# Varying a nanobody against a Pseudomonas IS110 family transposase

The target is an IS110 family transposase from Pseudomonas, possibly a single domain of it.

Target sequence: MISYFVGLDVSKATLDVGFLPESIPQFQVRNDSEGFAQLIACLNELEVERVLLEATGGYERAVFKALRLEGLNVVRVNPRRCRDYASAMGKIAKTDKIDAQMLARFARDFEDCRR

Starting nanobody, numbered sequentially rather than by an antibody scheme: EVQLQASGGGLVQAGGSLRLSCAASGRTSFIIGFAWFRQAPGKEREFVTAIQRTGTSTSYTDSVKGRFTISRDNAKNTVYLEMNSLKPEDTAVYYCATAFRVLDDGDYKPSSFAYWGQGTQVTVSS

Co-folded model of the target and the binder:
Amino acid sequence: MISYFVGLDVSKATLDVGFLPESIPQFQVRNDSEGFAQLIACLNELEVERVLLEATGGYERAVFKALRLEGLNVVRVNPRRCRDYASAMGKIAKTDKIDAQMLARFARDFEDCRR
Amino acid sequence: EVQLQASGGGLVQAGGSLRLSCAASGRTSFIIGFAWFRQAPGKEREFVTAIQRTGTSTSYTDSVKGRFTISRDNAKNTVYLEMNSLKPEDTAVYYCATAFRVLDDGDYKPSSFAYWGQGTQVTVSS
Repeated sequence: MISYFVGLDVSKATLDVGFLPESIPQFQVRNDSEGFAQLIACLNELEVERVLLEATGGYERAVFKALRLEGLNVVRVNPRRCRDYASAMGKIAKTDKIDAQMLARFARDFEDCRR
Repeated sequence: EVQLQASGGGLVQAGGSLRLSCAASGRTSFIIGFAWFRQAPGKEREFVTAIQRTGTSTSYTDSVKGRFTISRDNAKNTVYLEMNSLKPEDTAVYYCATAFRVLDDGDYKPSSFAYWGQGTQVTVSS
């Protein structure tokens, strides 16, 4: 019944994972194959409508591929779109950096013709 | 939520051994790491050892290196502490704890851990 929207804040070493609804606490895994397996195990326990992440210069490529291979609805968006969304949502000092929770909200509000 | 149940404590003579267990239940797939802390009477809760949920990374406080071994059984969502060559100074309530994020040496403070067990008493007689 409840569907989740997921935001991934990708760094070189780690992935921060945020959820909407916020009934699931944020967590962090390594940005490597073991971290991907743990992330996938967590997401497979949930009804996930969409996963959204920024296209940030290559650190996101491996996790994006891993989630796609699992059949998850994962979307990469350019950083400008993420920043425009954050500005439109009126997030203040907490939006100088786009975090996993903002990306989860964008995953909910994302509209695209893409499958 | 996560619930943690620690067990295996008891009374043992100096030089003896004990094995502690900590079983996790609930939303355990979000656990990223496990740790053991201990608290002696009148003292602050102190870090003993930690293990990541995946990989081989472990950490130990200096006073237990070579004597204590942390291990995990991910299928049972259980972490273990093998304690050998026990000393009276090891007497404490031992607590297990979980983290939802990757930890480094600076993160081994009680405030870095999300869920805690009730604790199990270890008493080492001289």

All structures and binding outcomes here are computed predictions, not laboratory measurements.

## 1. I31G and I32T

These CDR1 mutations are expected to reduce affinity, so the starting design remains the current lead. In it, I31 has no stable target contact, while I32 rests against the target's helical Q38. The variant cannot be placed reliably, perhaps because glycine loosens the loop or threonine offers less nonpolar surface.

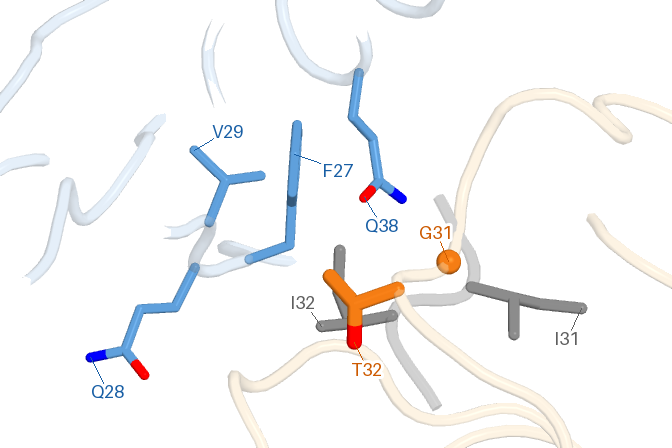
I31G and I32T near target F27, Q28, V29 and Q38, with old side chains gray, new ones orange and target residues blue. These views use one predicted model apiece and draw its polar contacts as dashes; the text counts only contacts that most of the models share.

## 2. F100I and R101Q

Changing these CDR3 neighbors gives a predicted loss. F100 lies against target P25 and F27 and forms a main-chain hydrogen bond with target Q28, which R101 also contacts. The variant's placement is uncertain, though β-branched isoleucine might disturb that backbone pairing.

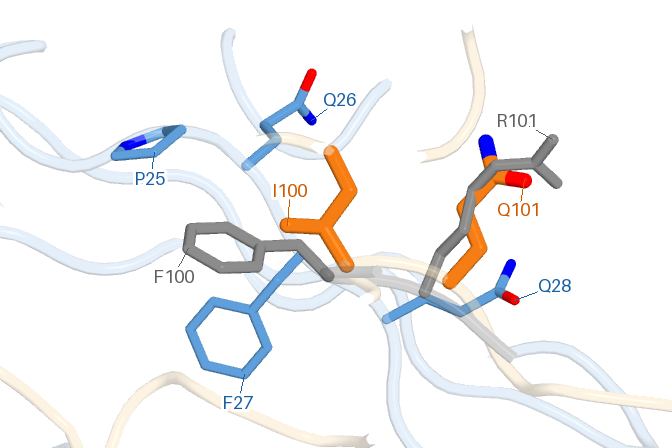
F100I and R101Q beside target P25, Q26, F27 and Q28.

## 3. S29N and G55F

This pair is expected to reduce affinity sharply. S29 in CDR1 hydrogen-bonds to target E45, and the backbone of G55 in CDR2 to target E34, both on a helix. No dependable binding mode emerges, and either replacement could be upsetting a polar anchor.

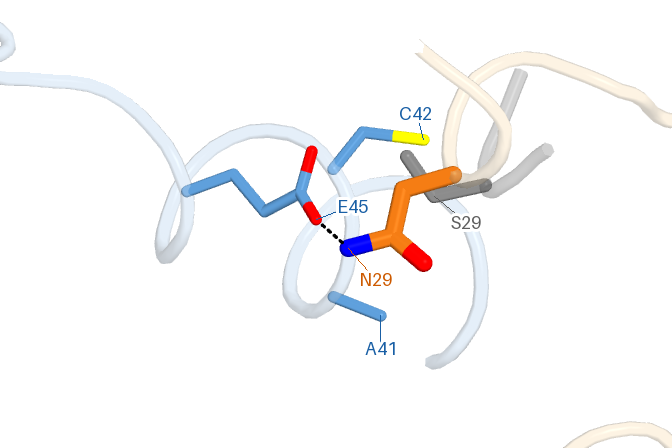
S29N beside target A41, C42 and E45.

## 4. I32L and F100D

The outcome is a predicted loss, with no trustworthy model of the complex. Leucine reshapes the side chain that meets target Q38. Aspartate brings a charge toward target P25 and F27, where shedding its water would probably be costly.

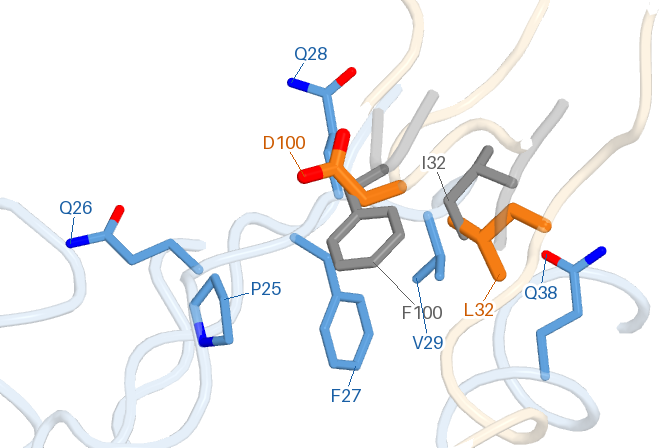
I32L and F100D near target P25, F27, Q28 and Q38.

## 5. R27D and F100A

A large loss is predicted. R27 in CDR1 only grazes target I24 and L46, but aspartate reverses its charge near an acidic helix. Alanine removes the ring that covers target P25 and F27. With the variant's position unresolved, both explanations are tentative.

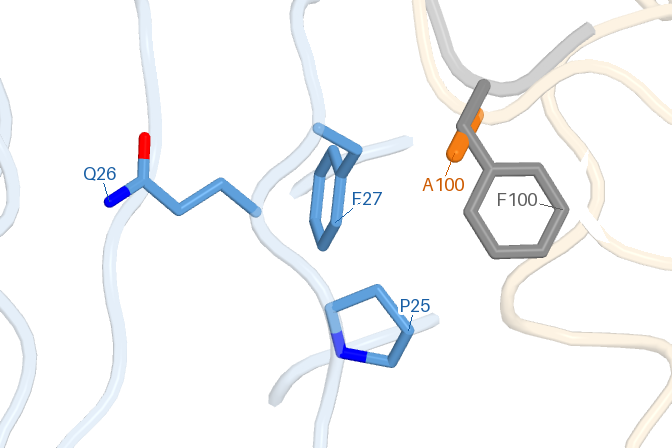
F100A beside target P25, Q26 and F27.

## 6. Q52E and F100N

This variant is expected to enhance affinity and becomes the current lead. Q52 in CDR2 only brushes target R30, whereas negatively charged E52 forms a salt bridge with it. N100 gives up target P25 but keeps the F27 contact and the backbone bond to Q28. The salt bridge plausibly drives the gain, though neither mutation is tested alone. An aromatic ring at position 100 is evidently dispensable here.

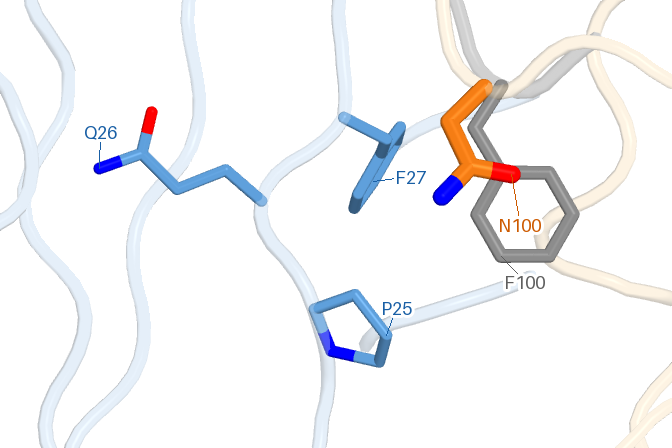
F100N beside target P25, Q26 and F27.

## 7. S29Q and Y115F

Together these bring a predicted loss against the current lead. S29 sits against target C42 and hydrogen-bonds to E45, but the longer glutamine keeps only a faint contact with E45. In CDR3, Y115 skims target P25, and phenylalanine loses even that. The missing hydrogen bond seems the likelier cause.

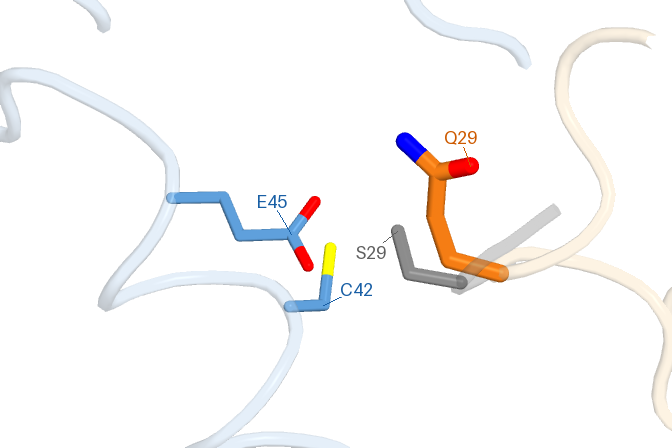
S29Q beside target C42 and E45.

## 8. F30L and I32V

Shrinking these CDR1 side chains gives a predicted gain, and both mutations join the current lead. F30 contacts target F19, I24, F27 and C42, while L30 settles against I24, P25 and F27. I32, by now resting on target F27, becomes a valine that lightly touches F27, Q28, V29 and Q38.

Elsewhere, binder S29 gains a backbone hydrogen bond with target Q38, and V102 reaches target T14. Smaller hydrophobic residues may let the nanobody seat more closely.

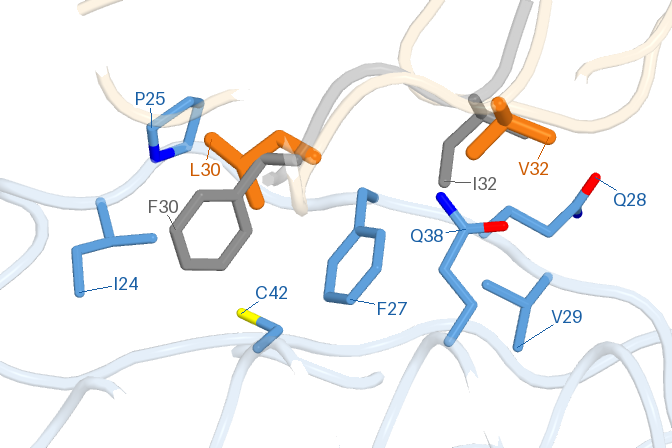
F30L and I32V among target I24, P25, F27, Q38 and C42.

## 9. L30K and R101Y

These mutations are expected to reduce affinity substantially. Lysine brings a charge to the nonpolar patch of target I24, P25 and F27, and tyrosine replaces the flexible arginine lying along target Q28. Either could be responsible, as no convincing complex is found.

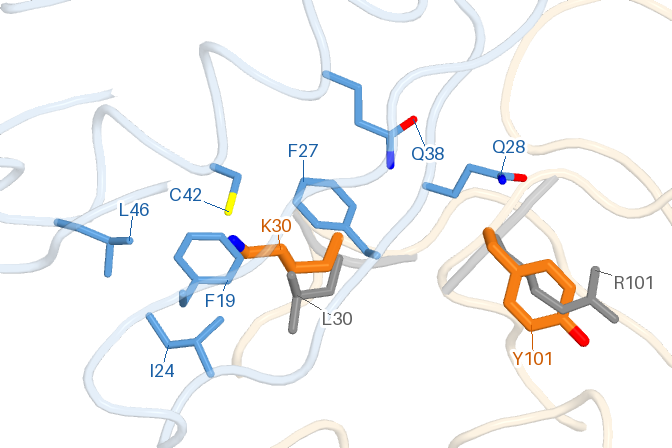
L30K and R101Y, overlaid on the earlier design's pose, near target I24, F27 and Q28.

## 10. S29T and L30R

The result is a large predicted loss. T29 keeps serine's hydrogen bonds to target Q38 and E45 and adds packing against A41 and E45. Binder R30 trades target P25 for C42, retaining I24 and F27, and N100 gains a hydrogen bond to the backbone of target Q26. These contacts do not explain the drop, though burying arginine's charge might.

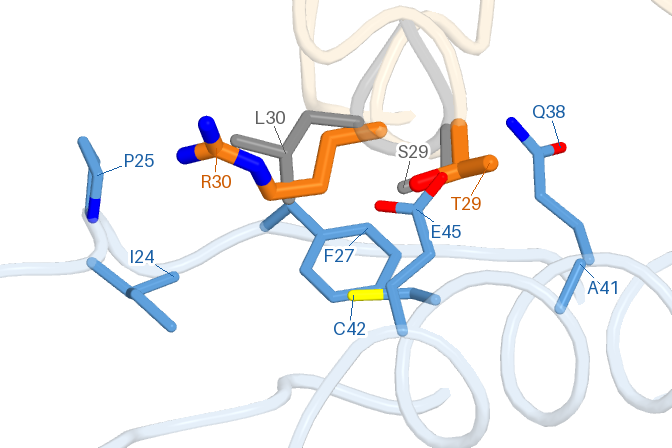
S29T and L30R near target I24, F27, Q38, C42 and E45.

## 11. T54V and V102N

Here affinity is expected to fall steeply, and the model cannot settle on a placement. T54 in CDR2 leans on target E34, and valine removes its hydroxyl. V102 in CDR3 nestles among target T14, Q28, V29 and R30, with a backbone hydrogen bond to Q28. Polar asparagine may suit that niche poorly.

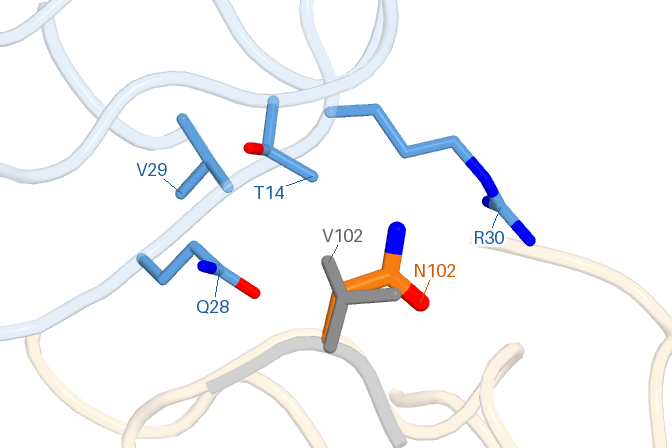
V102N among target T14, Q28, V29 and R30.

## 12. L30Y and G55R

This combination is expected to reduce affinity. Y30 keeps target P25 and F27 but loses I24. G55 only grazes target E34, whereas R55 forms a salt bridge with target D32 while pressing against the like-charged target R30. Poorer hydrophobic fit or repulsion may outweigh the new bridge.

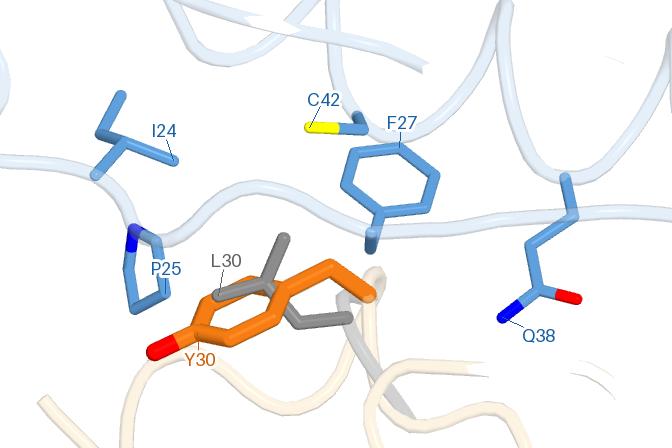
L30Y near target I24, P25 and F27.

## 13. T54P and R101S

A large predicted loss follows, and the variant's orientation is uncertain. Proline restricts the CDR2 backbone next to target E34, while serine removes most of the side chain that meets target Q28. Every replacement of R101 so far accompanies a predicted loss, although always with another mutation.

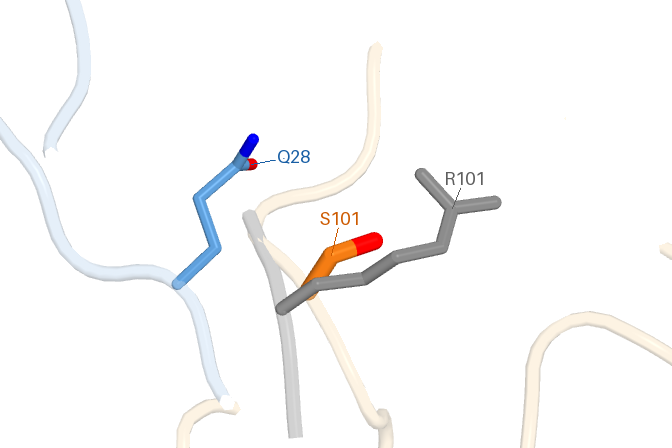
R101S, overlaid on the earlier design's pose, beside target Q28.

## 14. N100Q and V102W

Enlarging these CDR3 residues is expected to reduce affinity greatly. N100 and V102 both hydrogen-bond to target Q28 through their backbones. No credible arrangement is found for the variant, possibly because the added bulk, especially tryptophan's, pushes the loop off the target strand.

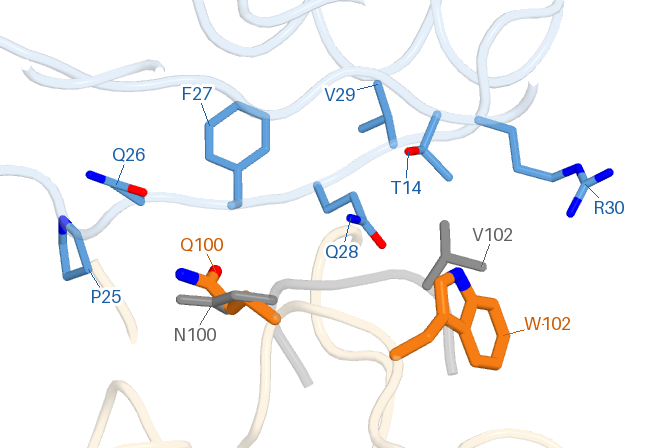
N100Q and V102W near target T14, F27, Q28, V29 and R30.

## 15. T54N and G55R

These CDR2 mutations yield a predicted gain and enter the current lead. N54 keeps threonine's contact with target E34, and its amide adds a hydrogen bond to target Q38. R55 remains near the like-charged target R30 but forms salt bridges with both D32 and E34. G55R also appears in variant 12, so its value may depend on N54 beside it, or L30Y may have masked it there.

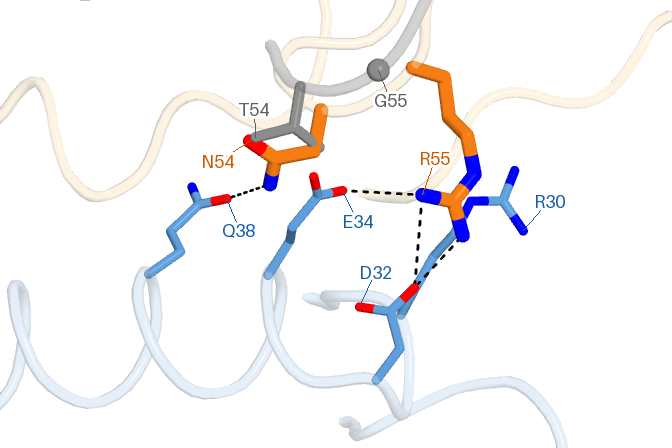
T54N and G55R near target R30, D32, E34 and Q38.

## The resulting design

The best design carries F30L, I32V, Q52E, T54N, G55R and F100N. Its interface is modelled with confidence, and its predicted affinity is far higher than the starting design's.

Final sequence: EVQLQASGGGLVQAGGSLRLSCAASGRTSLIVGFAWFRQAPGKEREFVTAIERNRTSTSYTDSVKGRFTISRDNAKNTVYLEMNSLKPEDTAVYYCATANRVLDDGDYKPSSFAYWGQGTQVTVSS

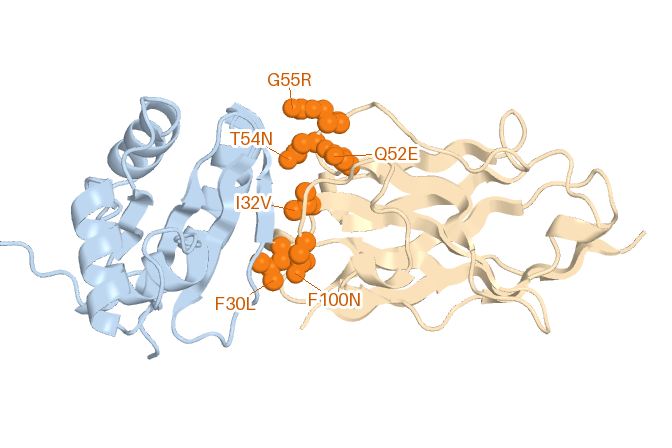
The whole final complex, with the target pale blue, the binder pale orange and side chains that differ from the start as orange spheres.

## What this target wants from a binder

Because mutations come in pairs, preferences at single positions are inferences. In CDR1, the predictions favor leucine at 30 against target I24, P25 and F27, and a compact valine at 32. Serine at 29 holds target Q38 and E45, supported in the final model by a backbone bond from I31 to Q38 and a salt bridge from R27 to E45.

In CDR2, they favor complementary charges and polar groups: E52 for target R30, N54 for target Q38, and R55 for target D32 and E34. In CDR3, they favor backbone bonding to target Q28, with a neutral asparagine at 100, arginine retained at 101 and a small hydrophobic valine at 102.

The predictions argue against a charge or tyrosine at 30, larger side chains at 29, valine or proline at 54, and a polar or bulky residue at 102.